Scientist: Let me put both sequences down first. The target is a PadR family transcriptional regulator from unclassified Nonlabens, possibly just one domain of it: MSNNQLYRGSLTTIILRLLEQEGKMYGYEITQKVKEITGGRMDIKEGALYPSLHKLQTEGHLTVAAEKVENRIRKYYSLTPQGKKQTLTMLSELREYMENMQAITNPKLAF
The starting binder is a nanobody of 119 residues: EVQLVESGGGVVQPGGSLRLSCAASGSISSFDIMAWYRQAPGKQRELVALIIDNGTTTSADSVKGRFTISRVNAKDTVYLQMNSLRPEDTALYYCYMLKDRIINDEEYWGQGTLVTVSS

Structure prediction before any mutation:
Amino acid sequence: MSNNQLYRGSLTTIILRLLEQEGKMYGYEITQKVKEITGGRMDIKEGALYPSLHKLQTEGHLTVAAEKVENRIRKYYSLTPQGKKQTLTMLSELREYMENMQAITNPKLAF
Amino acid sequence: EVQLVESGGGVVQPGGSLRLSCAASGSISSFDIMAWYRQAPGKQRELVALIIDNGTTTSADSVKGRFTISRVNAKDTVYLQMNSLRPEDTALYYCYMLKDRIINDEEYWGQGTLVTVSS
């Protein structure tokens, strides 16, 4: 599946899920982790990533901190308590969506 | 390309105050991190204070309680209010701004403004 519209609808959920599992991440780590998990099938571009991060931050789901990494500063993202709650909600909604789509697209539907 | 121009440096006596300004040629609301660094003669450049795009600030221990970073997005300007200045605060102060990118971070530095604290 390489339809960017399908993946765009899931990107905020993916970000929240990764942060819930990893604790804190900066933007590059998020893209690398998704690429690793999906065997290279999903390569998030910064044009999609950073608007999604800013949206989640503005909505109060992410908190940010600056940390020195080697010889420069990076911005790390982590979940707020609201963001943790939102992660559970979005995963539940995604699971329901997948169940519904599986039911609708089942090739062995009885007549 | 964004250019950063610092101002407000000068000579001041111990215990005095200065306010540094950093005017950006573009919108500062697009930056992830804005900061002030300083470099004293013969020393390594060090972080003084930073502000993240959500408004959270952090200061170095050596200036905590004395220096305050702030910004006004409508003016595309970042400030450093320096109070209770000491001779060890003498340094060239640099404005710094960063856009976090996947491949190459976009880092912007000003040319510096000199602060001298002497009696």
């Amino acid at each position: 599946m390489s339809n960017n519209q399908l993946y765009r609808g899931s990107l905020t959920t993916i970000i929240l899920r990764l942060l819930e599992q990893e604790g804190k991440m900066y933007g590059y780590e998020i893209t690398q982790k998704v690429k690793e998990i999906t065997g290279g099938r999903m390569d998030i571009k910064e044009g999609a990533l950073y608007p999604s991060l800013h949206k989640l931050q503005t909505e109060g789901h992410l908190t940010v901190a600056a940390e020195k990494v080697e010889n420069r500063i990076r911005k790390y993202y982590s979940l707020t308590p609201q963001g943790k709650k939102q992660t559970l909600t979005m995963l539940s909604e995604l699971r329901e969506y997948m169940e519904n789509m599986q039911a609708i697209t089942n090739p062995k539907l009885a007549f | 390309e964004v250019q950063l121009v610092e101002s407000g440096g000068g000579v001041v006596q111990p215990g005095g105050s200065l306010r540094l300004s950093c005017a950006a040629s573009g919108s500062i609301s697009s930056f992830d991190i804005m900061a002030w660094y300083r470099q004293a003669p013969g020393k390594q450049r060090e972080l003084v204070a930073l502000i993240i795009d959500n408004g959270t600030t952090t200061s170095a221990d050596s200036v905590k309680g004395r220096f305050t970073i702030s910004r006004v997005n409508a003016k595309d300007t970042v400030y450093l209010q320096m109070n209770s200045l000491r001779p060890e605060d003498t340094a060239l102060y640099y404005c710094y701004m960063l856009k976090d990118r996947i491949i190459n971070d976009e880092e912007y530095w000003g040319q510096g403004t000199l602060v001298t604290v002497s009696s």
Where on the target does it sit?

Colleague: On a patch built from helices (Y28, T31, E46, L49, Y50, H54, Q57), strands (V64 to A66, R72 to K75, Y77) and the loop around I44 and K45. In the binder's CDR1, D32 forms a salt bridge with target K75 and I33 touches target I73. In CDR2, L50 and I52 lie against target residues V64, A65, A66 and I73, N54 touches V64, and D53 pairs with K75. In CDR3, D100 pairs with target R74, R101 with E46, and D105 with R72 and R74, while I102 sits among Y28, T31, E46, L49 and Y50. Residues are numbered straight along each chain.

Scientist: How solid is all this?

Colleague: The structures and the binding outcomes are both computed, the latter from predicted interface scores; nobody has measured them.

Scientist: The starting design is the baseline, then. What consequence does the edit D32E, in CDR1, have for binding?

Colleague: Binding becomes weaker, by prediction, so the baseline stays. D32 contacts target K75 and forms a salt bridge with it. E32 has the same charge on a longer side chain, and the model gives no trustworthy placement for it. Perhaps the extra length suits this spot poorly.

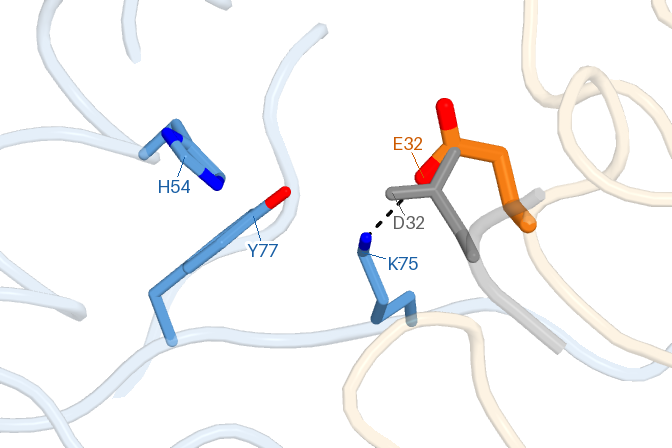
Close-up of D32E, with the old side chain gray, the new one orange, and target residues H54, K75 and Y77 blue. In every panel, a dashed line is a polar contact in that particular model; a bond that most other predictions lack is treated as absent in the text.

Scientist: Next, two edits together: N54S in CDR2 and D105H in CDR3. Gain, loss or no change?

Colleague: A predicted loss, and the baseline is kept. N54 rests on target V64, and D105 forms salt bridges with target R72 and R74. The variant's pose is too uncertain to read new contacts from. Histidine lacks aspartate's negative charge, which probably matters beside two arginines, but the pair can't be split into separate effects.

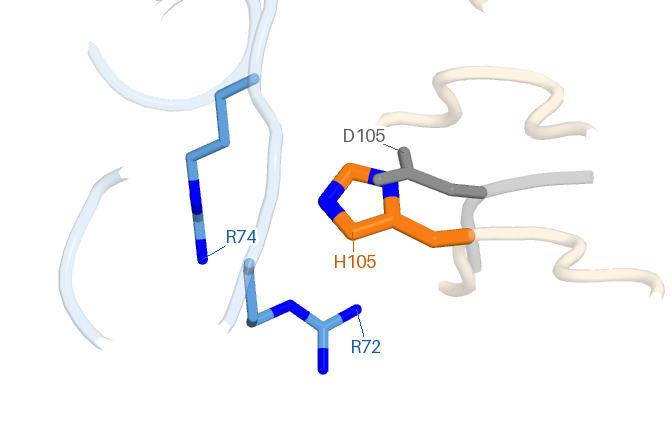
Close-up of D105H, with target residues R72 and R74.

Scientist: Would ordering E107W, near the end of CDR3, give me a better binder than I have now?

Colleague: No, a worse one is expected, and the baseline doesn't move. E107 only grazes target R72, and W107 has no reliable modelled position. The contacts explain little here; losing a negative charge near an arginine may contribute.

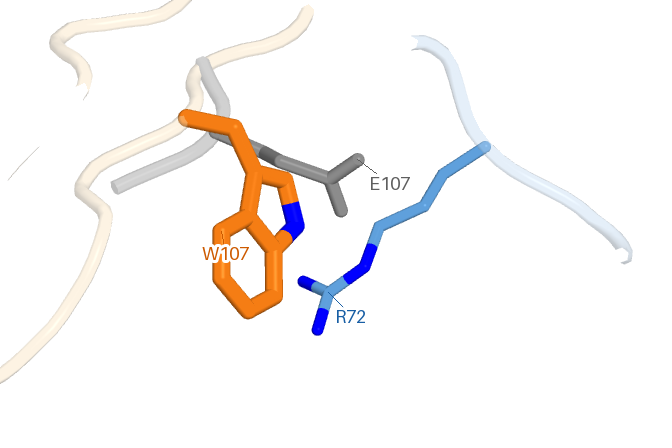
Close-up of E107W, laid onto the earlier design's pose, with target residue R72.

Scientist: Is the variant with D53S in CDR2 and I102L in CDR3 a stronger binder?

Colleague: No, it's predicted to be weaker, so it isn't carried forward. D53 holds a salt bridge with target K75, which uncharged serine cannot make. I102 fills the space among target Y28, T31, E46, L49 and Y50, and its backbone hydrogen-bonds to E46. Leucine is still greasy but shaped differently. With no dependable pose, the share of each edit is unknown.

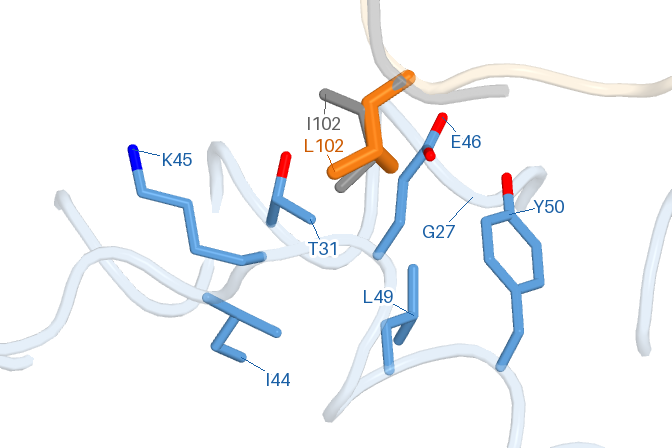
Close-up of I102L, with target residues G27, T31, I44, K45, E46, L49 and Y50.

Scientist: Two CDR2 edits now, I52V and N54R. Will the target be bound less tightly?

Colleague: Yes, less tightly, according to the model, and the baseline stands. I52 covers target V64, A65 and A66, while N54 touches V64. Valine is smaller than isoleucine, and arginine brings a charge towards greasy V64; either could hurt. The model can't place the new side chains with confidence, so neither edit can be blamed alone.

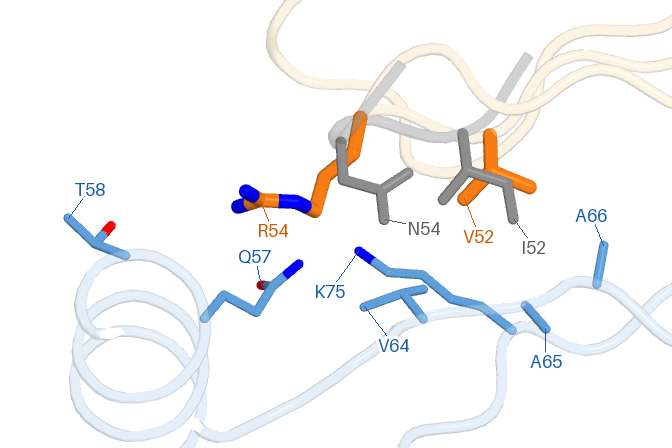
Close-up of I52V and N54R, with target residues Q57, T58, V64, A65, A66 and K75.

Scientist: Back to position 107, with alanine this time. After E107A, is binding going down?

Colleague: Yes, it's predicted to go down, and the baseline is unchanged. E107 makes only slight contact with target R72, and A107 comes without a firm pose. Alanine and tryptophan differ greatly in size but both remove the negative charge, so that charge may be useful near R72. Such a thin contact makes this a tentative reading.

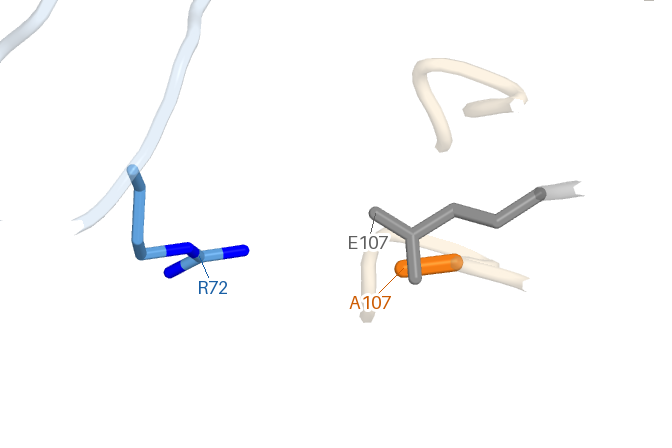
Close-up of E107A, with target residue R72.

Scientist: What does N54D, a single edit in CDR2, do to binding?

Colleague: It weakens it, by prediction, so N54 remains in the baseline. N54 lies against target V64. Aspartate is almost the same size but charged, and a charge is probably less welcome than a neutral group beside a greasy valine. The variant's own contacts can't be read reliably.

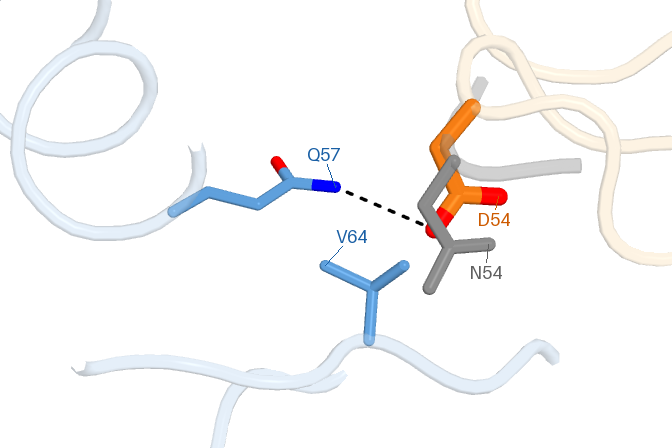
Close-up of N54D, with target residues Q57 and V64.

Scientist: And D53I, right next to it: gain, loss or no change?

Colleague: Loss, on the computed ranking, and the baseline holds. D53 touches target K75 and forms a salt bridge with it. Isoleucine has no charge to offer that lysine, which is the likeliest reason, though the new pose is unsure.

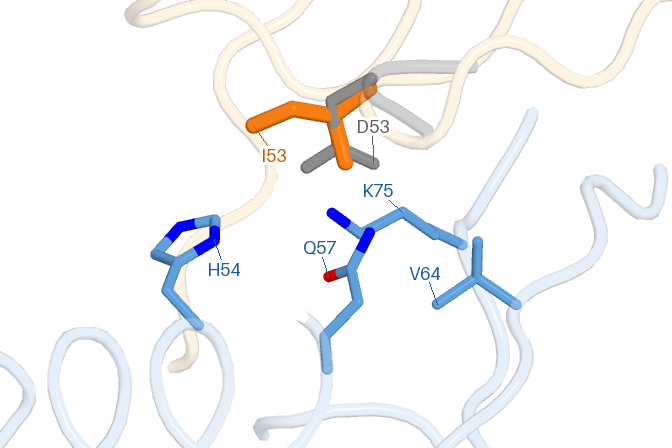
Close-up of D53I, laid onto the earlier design's pose, with target residues H54, Q57, V64 and K75.

Scientist: Now two CDR3 edits at once, D100E and I102F. Would ordering that variant give me a better binder?

Colleague: Yes, a better one is predicted, and it becomes the new baseline. D100 touches target Y50 and pairs with R74. E100 gives up that salt bridge but hydrogen-bonds to the backbone of target G27 and to Y77, still touching Y50. F102 keeps everything I102 touches, including its backbone bond to E46, and adds K45. Nearby, I103 gains contact with Y28, while D105 loses its salt bridge with R74. A longer acid and a larger, aromatic side chain plausibly both help, but nothing here separates them.

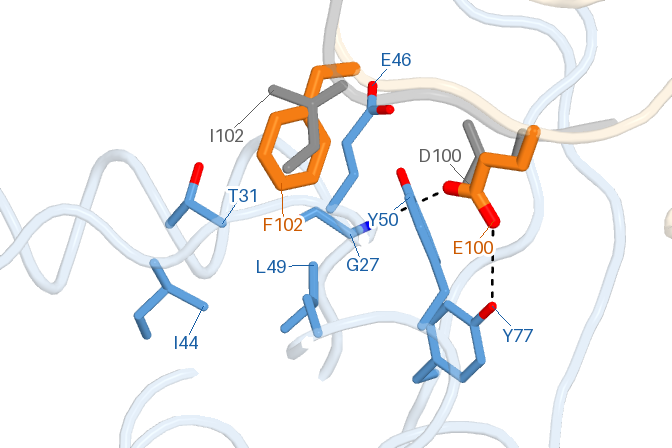
Close-up of I102F and D100E, with target residues G27, T31, I44, E46, L49, Y50 and Y77.

Scientist: On that new baseline, is the R101N variant a stronger binder?

Colleague: No, it's predicted to be much weaker, so R101 stays. R101, between those two CDR3 positions, lies against target E46. N101 is shorter and uncharged and hardly reaches it. Two other contacts vanish as well: N54 with V64, and E100 with the backbone of G27. Arginine's size and positive charge probably suit the acidic E46 better.

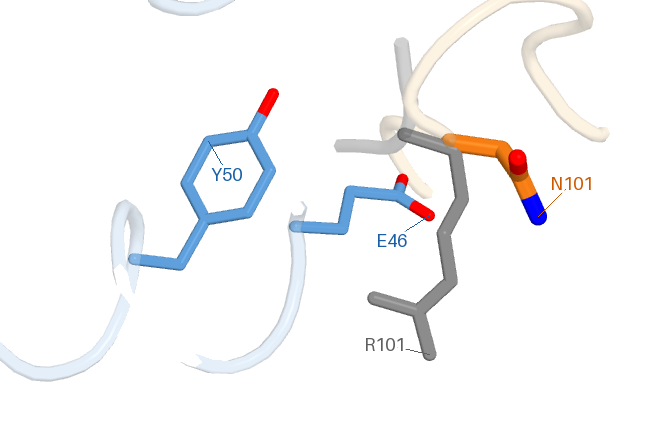
Close-up of R101N, with target residues E46 and Y50.

Scientist: Take D32Y in CDR1 with I103Q in CDR3. Is the target bound less tightly?

Colleague: Yes, far less tightly in the prediction, and the baseline survives. D32 has its salt bridge with target K75; I103 touches Y28, and its backbone hydrogen-bonds to R72. Tyrosine cannot replace the aspartate's charge, a probable part of the loss. There's no credible pose for the variant, and the two edits can't be told apart.

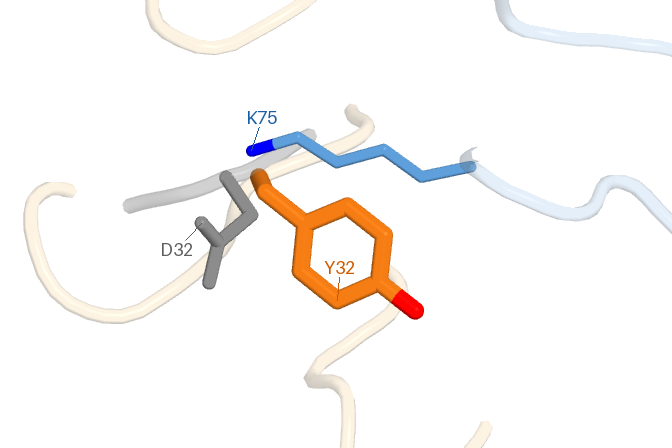
Close-up of D32Y, with target residue K75.

Scientist: What about D53E in CDR2 together with I103R in CDR3? Is binding going down?

Colleague: No, it's predicted to stay about level, so the baseline isn't replaced. E53 still touches target K75 and keeps the salt bridge, as one might expect from another acid. R103 stays against Y28 and hydrogen-bonds to it, but the backbone bond to R72 is gone. Elsewhere E100 gains a salt bridge with K75, while R101 loses E46 and D105 loses its salt bridge with R72. Gains and losses may roughly cancel.

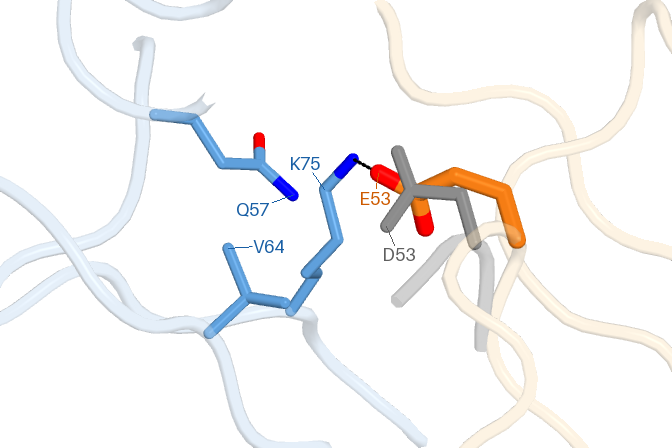
Close-up of D53E, with target residues Q57, V64 and K75.

Scientist: Then D32G in CDR1 with F102Y in CDR3. What's the consequence?

Colleague: Weaker binding, by prediction, and the baseline remains. G32 has no side chain and only brushes target K75, so the salt bridge is lost. Y102 keeps T31 and E46 and hydrogen-bonds to D43 and the backbone of I44, but leaves Y28, K45, L49 and Y50. E100 picks up a salt bridge with K75 and loses G27, and R101 loses E46. Losing the acid at 32 and the broad contact at 102 may both count; this variant can't say which matters more.

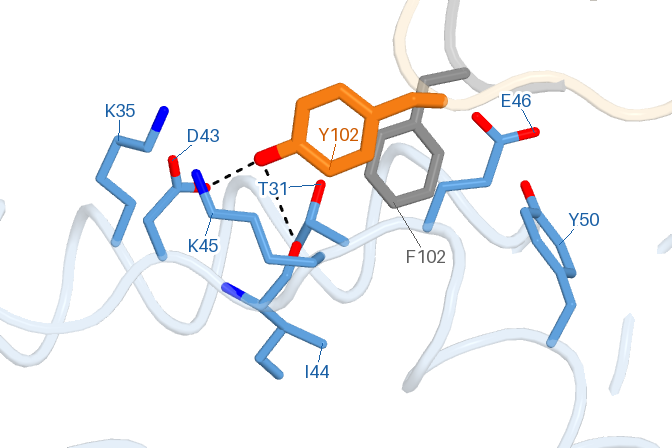
Close-up of F102Y, with target residues T31, K35, D43, I44, K45, E46 and Y50.

Scientist: A small one in CDR2: I52L. Gain, loss or no change?

Colleague: Gain, as modelled, and the baseline now carries L52. Like I52, L52 covers target V64, A65 and A66, so its own contacts don't explain the improvement. Elsewhere D32 gains a hydrogen bond to H54, and the backbone of R101 gains one to Y50. Leucine's different shape may simply fit this greasy patch better.

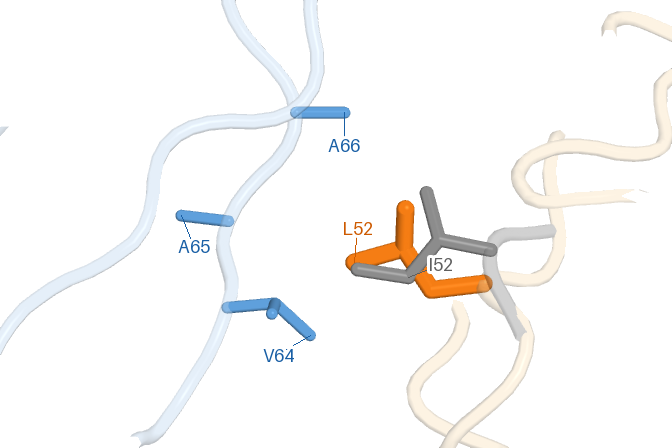
Close-up of I52L, with target residues V64, A65 and A66.

Scientist: With L52 in place, would D53F give me a better binder?

Colleague: No, a much worse one is expected, so D53 stays. In this baseline D53 hydrogen-bonds to target Q57 and pairs with K75. F53 lies against H54 and Q57 instead, with no charge for the lysine. I33 does gain contact with K75, but L50 loses A66 and L52 loses both A65 and A66. The missing charge is a likely factor, along with the disturbed greasy contacts.

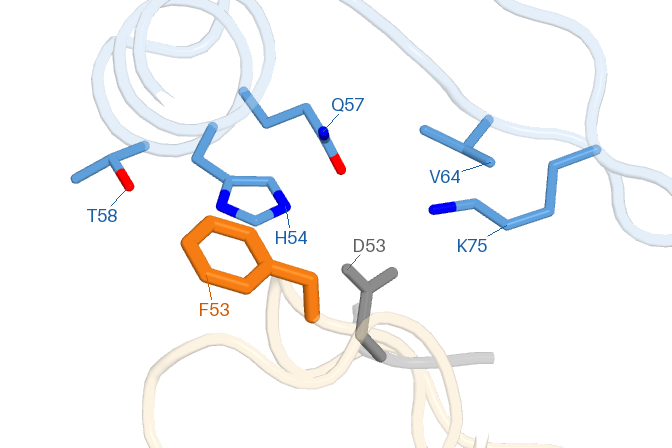
Close-up of D53F, with target residues H54, Q57, T58, V64 and K75.

Scientist: Is the variant with D53M in CDR2 and F102R in CDR3 stronger?

Colleague: No, it's predicted to be far weaker, and the baseline is untouched. Methionine cannot form D53's salt bridge with target K75. F102 sits among Y28, T31, K45, E46, L49 and Y50, where a charged arginine is probably a poor substitute for an aromatic ring. The pose is unreliable, so the damage can't be divided between the edits.

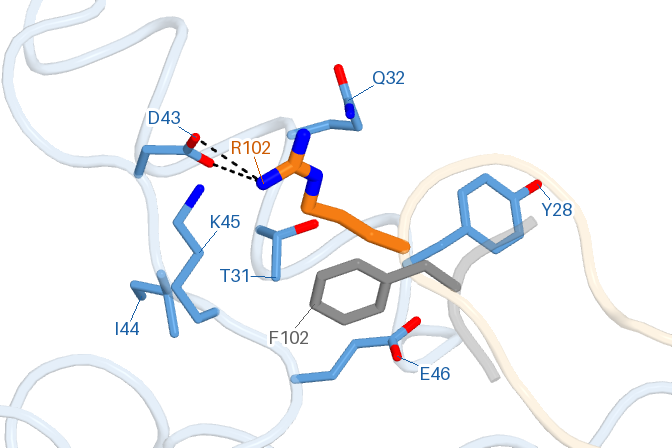
Close-up of F102R, with target residues Y28, T31, Q32, D43, I44, K45 and E46.

Scientist: Two more CDR3 edits together, R101F and I103V. Will the target be held less tightly?

Colleague: Yes, less tightly, the prediction says, so neither edit is kept. The backbone of R101 hydrogen-bonds to target Y50; F101 loses that bond and just skims E46 and Y50. I103 has only light contact with Y28 and R72, and V103 is equally light on E46 and R72. Loss of the positive charge near E46 could contribute, as with N101, but the pair leaves that open.

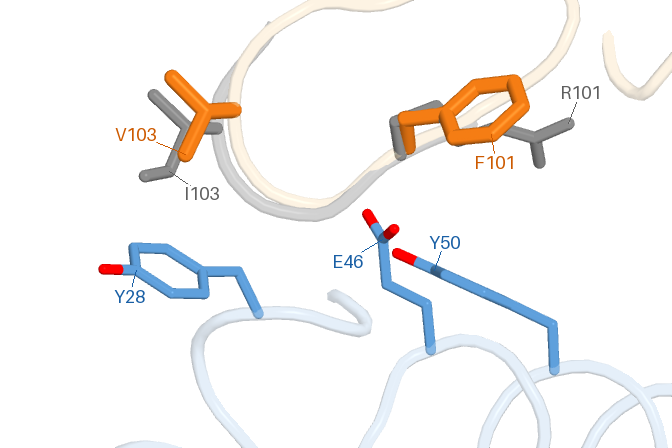
Close-up of R101F and I103V, with target residues Y28, E46 and Y50.

Scientist: F102Y again, but alone and on the current baseline. Is binding going down?

Colleague: Yes, a long way down by prediction, and F102 is retained. Y102 still touches target Y28, T31, K45 and E46, keeps the backbone bond to E46 and adds a hydrogen bond to the backbone of I44. It loses L49 and Y50. The added hydroxyl makes the ring more polar, which may suit this pocket less, though the contact changes look modest for so large a drop.

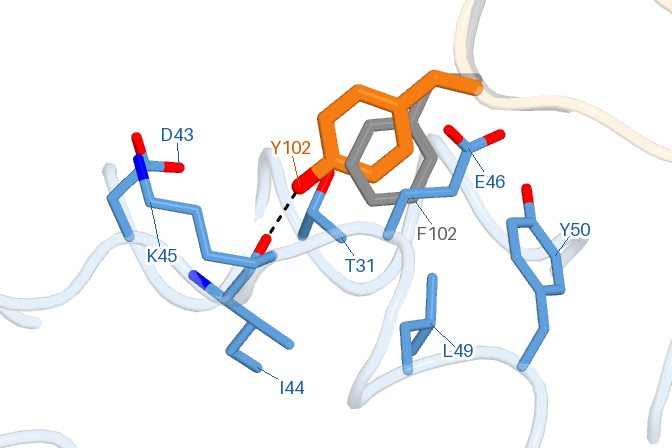
Close-up of F102Y, with target residues T31, D43, I44, K45, E46, L49 and Y50.

Scientist: So which design ends up on top?

Colleague: The one carrying I52L, D100E and I102F, predicted to bind far better than the start, with moderate confidence in its modelled interface: EVQLVESGGGVVQPGGSLRLSCAASGSISSFDIMAWYRQAPGKQRELVALILDNGTTTSADSVKGRFTISRVNAKDTVYLQMNSLRPEDTALYYCYMLKERFINDEEYWGQGTLVTVSS

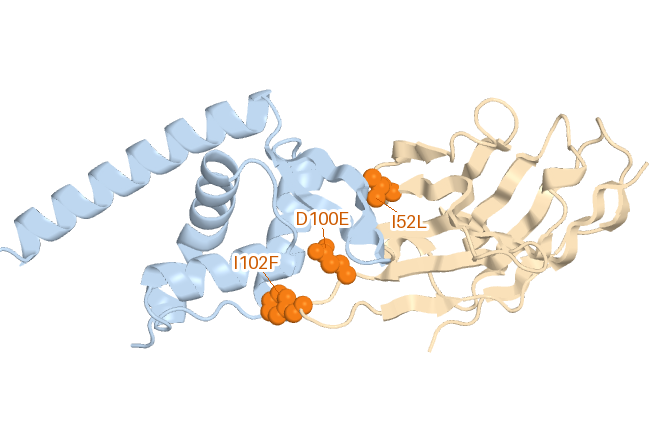
The whole final complex, target pale blue and binder pale orange, with the side chains that differ from the start as orange spheres.

Scientist: What does this target want from a binder, then?

Colleague: The predictions favor an acid at 53, facing target K75: isoleucine and phenylalanine each lose alone, and glutamate holds level alongside I103R. At 32 they favor aspartate itself, since even glutamate loses; tyrosine and glycine also lose, but only in pairs.

Position 102 wants a large, greasy aromatic. Phenylalanine arrives in a winning pair, and tyrosine loses badly alone, so avoid adding polarity there. Glutamate at 100 shares that pair's credit, so its own value is unproven.

At 52, leucine is favored over isoleucine against V64, A65 and A66. Keep asparagine at 54, where aspartate loses alone, and arginine at 101 near E46, where asparagine loses badly.

Scientist: And the less certain positions?

Colleague: Keep glutamate at 107, since both replacements lose, though its contact is too slight to say why. Aspartate at 105 looks sensible opposite R72, but its only edit comes in a pair. Position 103 is never tested alone, so it supports no firm rule.